Q: How can a small helical binder grip a surface where methionine, phenylalanine and leucine lie among charged side chains? The target is an Hpt domain-containing protein from Bacteroidota, and the binder is an 83-residue minibinder.

Target sequence: MEINYKLYRIREMAEGDEDFVKELVSAFLQEIPEDMFHLKEAVLEFNNTQIKYYAHKMKPTIDLFETGLLEDIIELEKMGNSTGNNSEIQTIFLKVITQLELVIAEMKLDFNIA

Starting binder: MTKEELLERFKKAGRKGNPKLEQELVELIKLYDYSEEEIKYLIEVREKAPNIKREDLVKEAGEKNPPLGLAVKIIAYQEKKSQ

Modelled complex:
Amino acid sequence: MEINYKLYRIREMAEGDEDFVKELVSAFLQEIPEDMFHLKEAVLEFNNTQIKYYAHKMKPTIDLFETGLLEDIIELEKMGNSTGNNSEIQTIFLKVITQLELVIAEMKLDFNIA
Amino acid sequence: MTKEELLERFKKAGRKGNPKLEQELVELIKLYDYSEEEIKYLIEVREKAPNIKREDLVKEAGEKNPPLGLAVKIIAYQEKKSQ
């Protein structure tokens, strides 16, 4: 439980309000899989503008849920902003996607979500 | 207007609330490099939050400014808690 993500910052800010914690978890599970799909499309198409957009969009959630991917998502956003190396983009993208799939699976198990 | 000036307006637009929540919102805006237009939207959300249902604020953000959805969820939560 909470191996690939943490809720320490979320619970501290929620001050015991578990309904708010569940609301944020539900939002993660509703939104992050779709963002991952769009980021994958952007990477496959070498669309740096869209890589930047989806990395930017995902960044607050990736950090707040303490996934350990903040530096990686910042690097993806930066590479999408300039003349990034496509091989480096794909390497970081694969790391991010692989870890987020573990986060999603663990989070669904922890909160009994299909 | 500078992002620093906009951040000060964001802070002033808020009601007294949970200091930990406020700190997270300020860090979110600073760390995640929101644009001037994005910060202006968050200021508007903060200003109208006392008079609009939390769920309506969140729904609007998801339709108009998807990258701001998390920030708006936290703003809406904080502004309702401080009432």

A: It has to cover the greasy groups while leaving nearby charges either paired or in water. The site is mostly helical, with nonpolar target residues such as M13, F20, P60 and L64 and charged ones such as R9, E31, K57 and D63. All structures and binding effects here are computed predictions, not measurements.

Q: Each variant is compared with the parent sequence, the best design up to that point. What does P67K, in binder helix 5, do?

A: It is predicted to impair binding severely. Like the proline, lysine lies against target Y53, H56 and K57, but binder Y34 and E38 lose H56, and Y32 loses its backbone hydrogen bond to target K59. The longer side chain may disturb the fit around it.

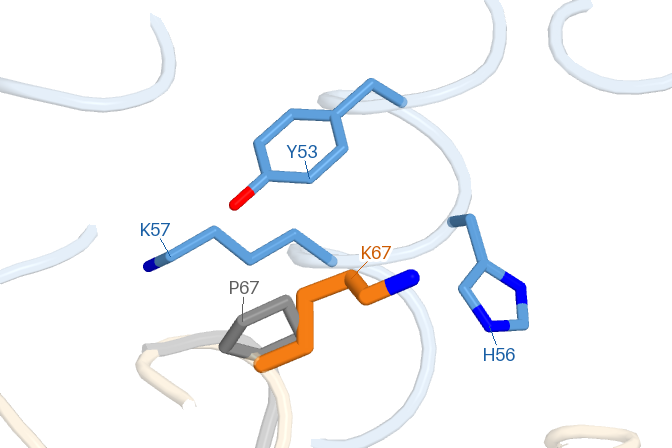
P67K beside target Y53, H56 and K57, with the old side chain gray, the new one orange and target residues blue. The close-ups each come from a single predicted structure, whose polar contacts are dashed; a bond that most other predictions lack is treated as absent in the text.

Q: What about Y34L, in a binder loop?

A: Predicted affinity falls sharply. Tyrosine rests against target H56, whereas leucine finds no lasting partner. Binder L70 also leaves target P60, although Y77 gains a hydrogen bond to the target's A14 backbone. The aromatic ring probably supplies reach that leucine lacks.

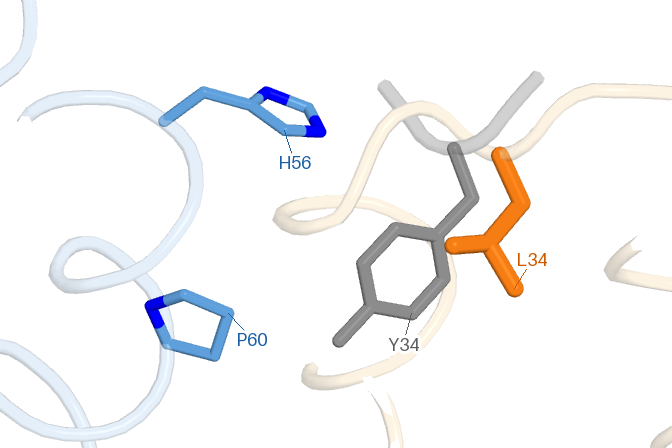
Y34L with target H56 and P60.

Q: And P67E?

A: The predicted effect is negative. Glutamate keeps target Y53 but gives up H56 and K57, so the nearby lysine offers it no salt bridge. Binder Y34 also loses H56, and new contacts from binder E24 and L31 evidently do not compensate.

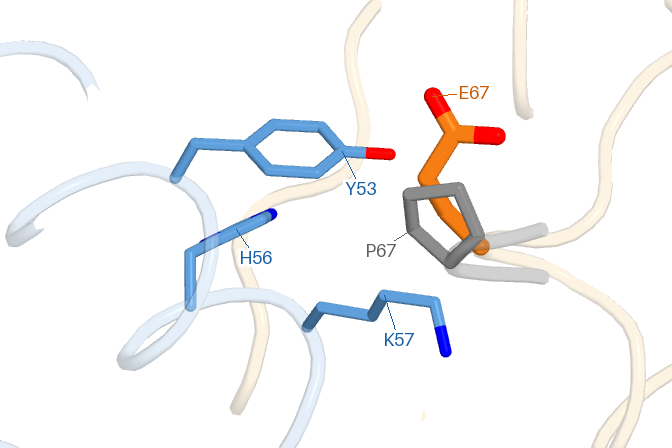
P67E with target Y53, H56 and K57.

Q: How does E24L, in helix 2, fare?

A: It is predicted to destabilize the complex greatly. Leucine retains target M13 and adds L64, but cannot reproduce glutamate's salt bridge to R9. Binder N18 also loses its hydrogen bond to the M13 backbone. In this parent, the polar links seem worth more than extra greasy contact.

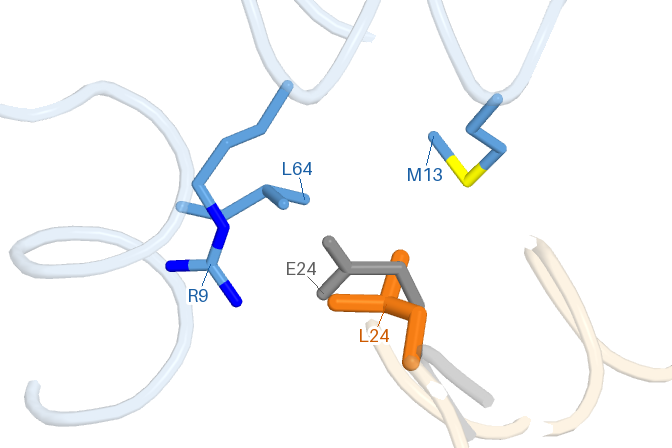
E24L with target R9, M13 and L64.

Q: What follows from Y32F, also in helix 2?

A: Predicted affinity is essentially unchanged, and the parent sequence stays. Phenylalanine preserves the backbone hydrogen bond to target K59 and the packing against K59, P60 and D63, and it reaches target L70. The hydrogen bond to D63 goes, suggesting that the hydroxyl is dispensable while the ring remains.

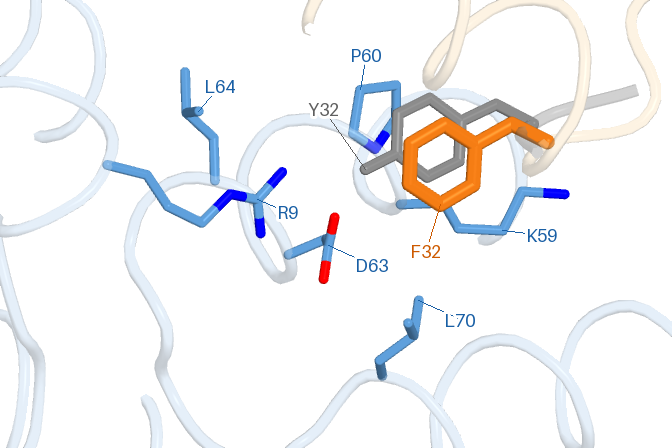
Y32F among target residues including K59, P60, D63 and L70.

Q: What does P67S do?

A: The predicted effect is strongly negative. Serine touches only target K57, losing Y53 and H56. A small polar side chain apparently cannot replace the nonpolar surface of the proline ring.

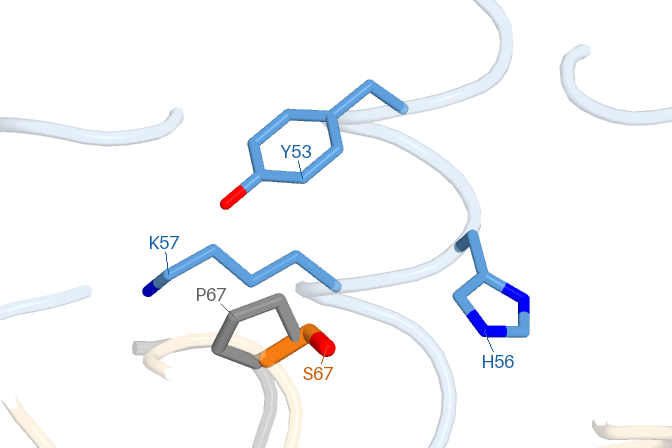
P67S with target Y53, H56 and K57.

Q: What about K20N in helix 2 together with I74W in helix 5?

A: The pair is predicted to improve binding, and this variant becomes the parent sequence. Isoleucine touches only target M13, while tryptophan spreads across I10, M13, A14, F20 and L24. Binder Q78 gains a hydrogen bond to the M13 backbone, K81 pairs with target E15, and L31 meets target L70.

In exchange, N20 gives up lysine's packing on target E12 and M13 and its salt bridge to E12. Binder N18 loses its hydrogen bonds to the target, and E24 its bridge to R9. Filling the hydrophobic patch plausibly outweighs these losses, but neither change is tested alone.

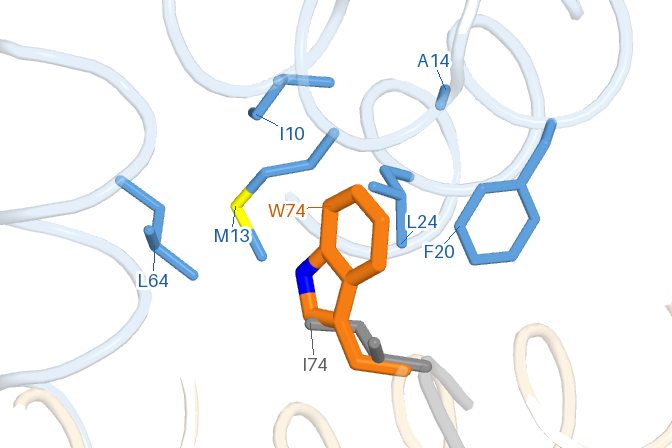
I74W with target I10, M13, A14, F20, L24 and L64.

Q: On that parent, how does E38I in helix 3 fare?

A: It is predicted to impair binding greatly, with no reliable placement of the binder. Glutamate lies against target H56 and hydrogen-bonds to it. Isoleucine's side chain cannot form that bond, which is a likely cause.

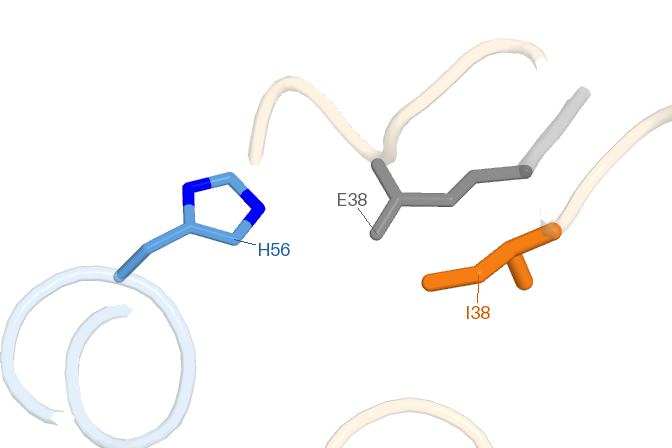
E38I with target H56.

Q: And P66Q, in helix 5?

A: Predicted affinity drops steeply. Proline sits against target K57, but glutamine makes no persistent contact. Binder L70 also loses target T61, and Q78 its bond to the M13 backbone. The rigid proline may help position the whole helix.

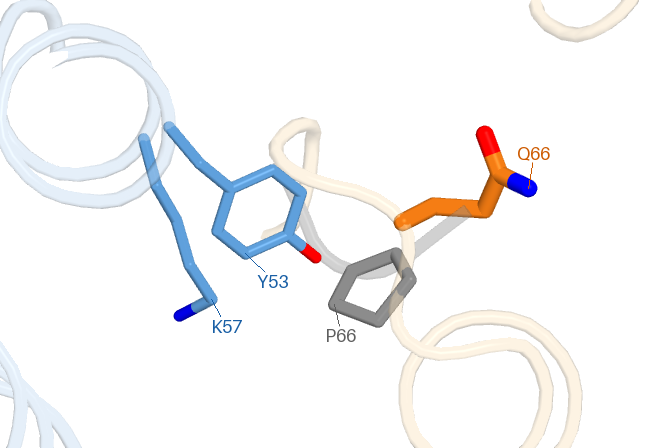
P66Q with target Y53 and K57.

Q: What happens with Y34I?

A: It is predicted to destabilize the complex severely. The binding arrangement is too uncertain for new contacts to be read. As with leucine, an aliphatic side chain seems a poor substitute for the ring against target H56.

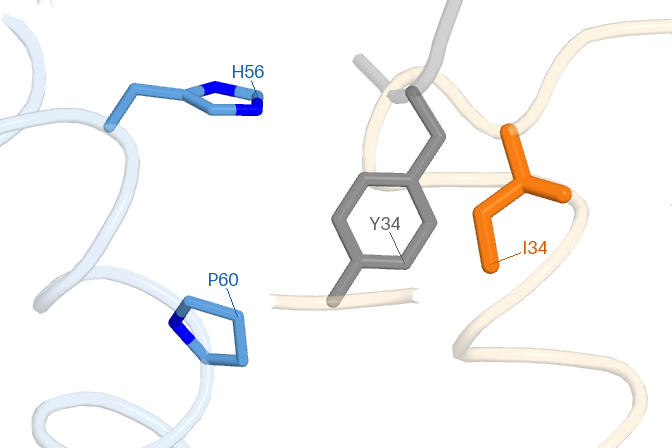
Y34I with target H56 and P60.

Q: How about Y32R combined with E38L?

A: The predicted effect is strongly negative, and no trustworthy pose emerges. The variant removes both the ring lying on target K59, P60 and D63 and the carboxylate bonded to H56. Either loss could be responsible.

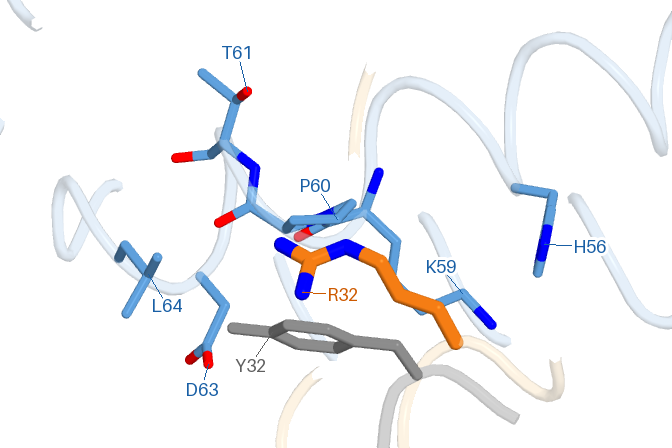
Y32R, with the variant laid onto the earlier design's pose, near target H56, K59, P60, T61, D63 and L64.

Q: What does E38R do?

A: Predicted affinity falls a long way, and the docking is again uncertain. Arginine is polar, but it donates hydrogen bonds where glutamate accepts them. Together with isoleucine, this suggests that target H56 favors an acceptor here.

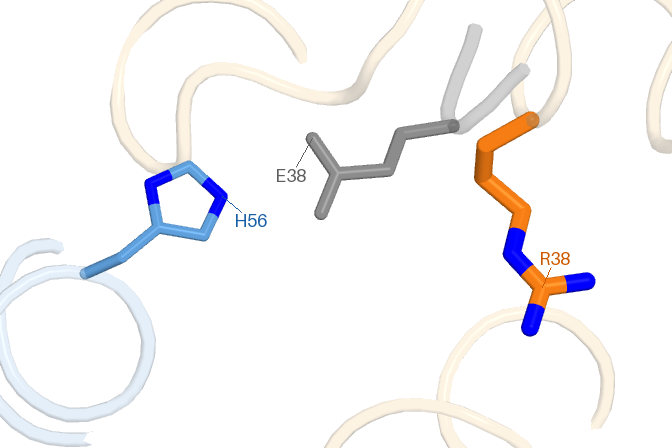
E38R, with the variant laid onto the earlier design's pose, beside target H56.

Q: And L31M, in helix 2?

A: It is predicted to impair binding substantially. Leucine packs against target L70, whereas methionine only grazes K59, D63 and L70, and binder Q78 loses its bond to the M13 backbone. The branched leucine may seat more firmly than a flexible chain.

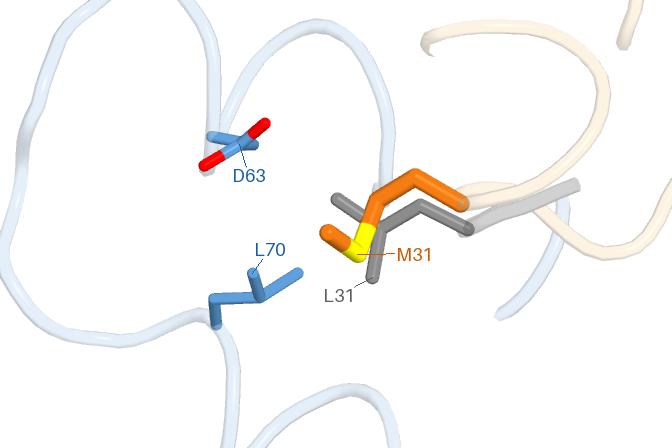
L31M with target D63 and L70.

Q: What about L21V with Y32D, both in helix 2?

A: Together they are predicted to destabilize the complex greatly. Binder L21 only brushes target M13, and valine has no stable contact. Aspartate loses all of tyrosine's interactions with target K59, P60 and D63, while binder L31, E38 and Q78 also lose contacts. Replacing a ring with a negative charge near D63 is a plausible cause, though the valine may contribute.

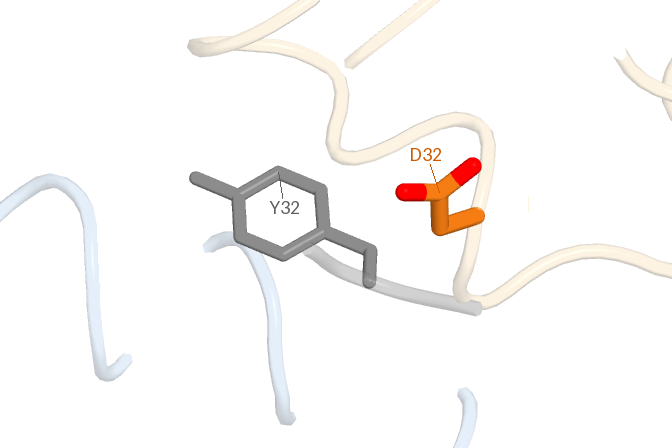
Y32D, with the old binder laid onto the new pose and no target residue close enough to be drawn.

Q: How does L28Q in helix 2 fare alongside E38L?

A: Predicted affinity falls sharply, leaving the binder's position unresolved. In the parent, L28 lightly touches target R9, M13, D63 and L64. Glutamine makes that spot polar, while leucine at 38 removes the acceptor for H56. Other changes at 38 are predicted to be very damaging alone, so this says little about 28.

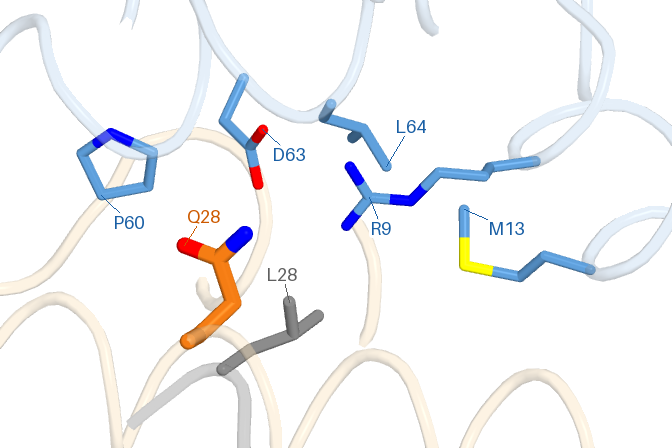
L28Q with target R9, M13, P60, D63 and L64.

Q: What comes of P67D?

A: The predicted effect is heavily negative, with no dependable model of the complex. Aspartate puts a short, charged group where proline meets target Y53, H56 and K57, and probably cannot supply the same close packing.

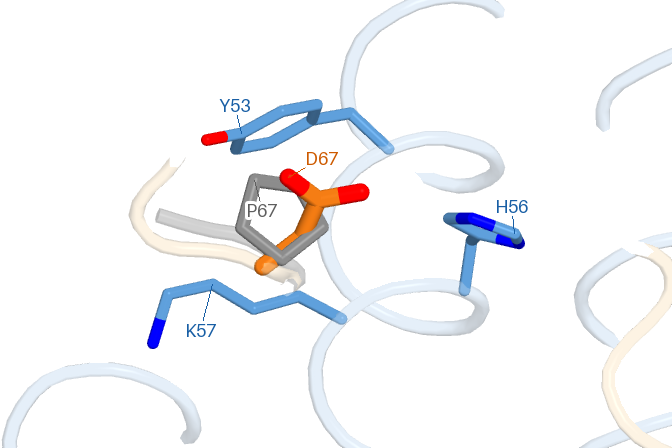
P67D with target Y53, H56 and K57.

Q: What does Y32W do?

A: Predicted affinity rises, and this variant becomes the parent sequence. Tryptophan keeps the backbone hydrogen bond to target K59, a hydrogen bond to D63 and the contact with P60. It trades packing on K59 and D63 for packing on L64. Since phenylalanine does about as well as tyrosine without the D63 bond, the gain may come from the larger ring reaching more hydrophobic surface.

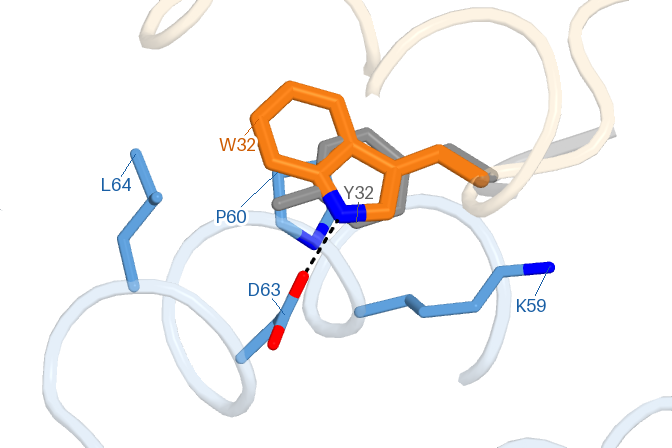
Y32W with target K59, P60, D63 and L64.

Q: And P67K on this parent?

A: It is again predicted to impair binding severely, this time without a credible pose. Proline's fit against target Y53, H56 and K57 appears to matter even with both tryptophans present.

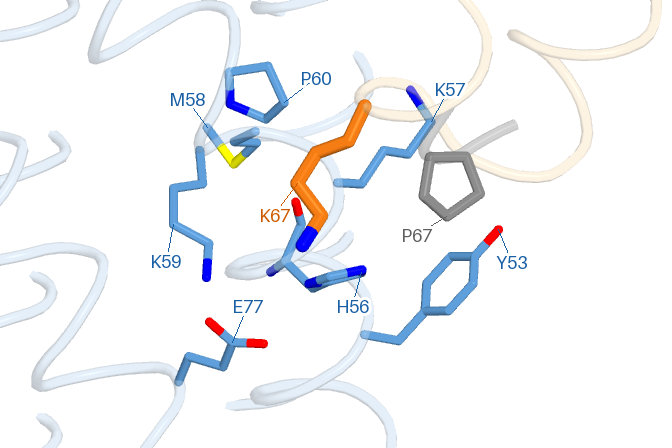
P67K, with the variant laid onto the earlier design's pose, near target residues including Y53, H56 and K57.

Q: What about K64F, in helix 4?

A: It is predicted to destabilize the complex considerably. Neither lysine nor phenylalanine holds a contact with the target. Binder P66 loses target K57, P67 loses H56, and K73 shifts from L24 to A27, while K81 gains packing on E15. The effect looks indirect, and the contacts do not reveal its cause.

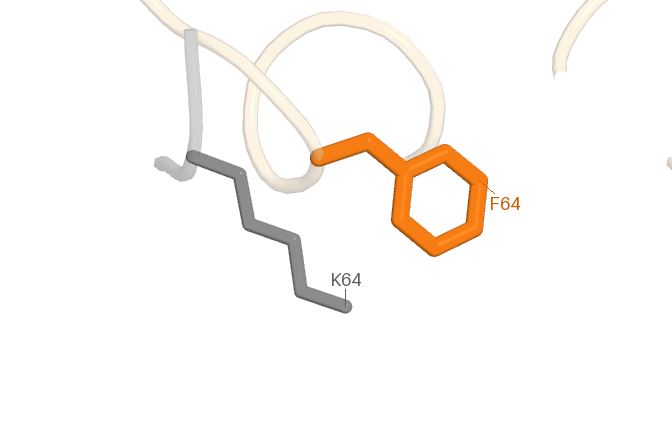
K64F, with the old binder laid onto the new pose and no target residue close enough to be drawn.

Q: Which design is best overall?

A: The one carrying K20N, Y32W and I74W. It is predicted to bind better than the starting binder, and its interface is modelled with confidence.

Final binder: MTKEELLERFKKAGRKGNPNLEQELVELIKLWDYSEEEIKYLIEVREKAPNIKREDLVKEAGEKNPPLGLAVKWIAYQEKKSQ

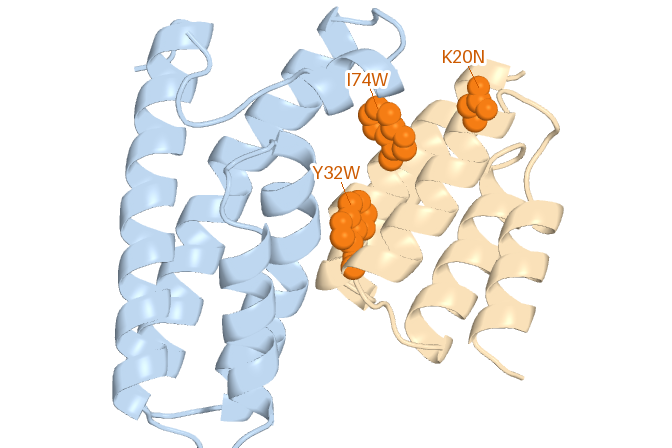
The whole final complex, with the target pale blue, the binder pale orange and side chains that differ from the start as orange spheres.

Q: What does this target want from a binder?

A: The predictions favor large aromatic side chains on its hydrophobic surface. Binder W32 covers target P60 and L64 while hydrogen-bonding to D63. W74 covers M13, A14, F20 and L24, although its benefit is seen only together with K20N. Binder L28, L31 and L70 complete the nonpolar contact, with leucine preferred to methionine at 31.

Around target Y53, H56 and K57, the predictions favor the original residues: compact prolines at binder 66 and 67, an aromatic ring at 34 and a hydrogen-bond-accepting glutamate at 38.

The final model also has salt bridges from binder R54, K73 and K81 to target E23, E31 and E15, respectively, and hydrogen bonds from Y77 to D17 and from Q78 to the M13 backbone. None of these binder positions is varied, so their individual worth is unknown.

The predictions argue against polar or charged replacements for the prolines, aliphatic residues at 34 and loss of the carboxylate at 38. Charges at 32 also look unfavorable, though they appear only in paired changes. Added hydrophobicity is disfavored at 24 and 64, so it seems to pay only where the side chain fits a nonpolar patch and leaves the rest of the interface well seated.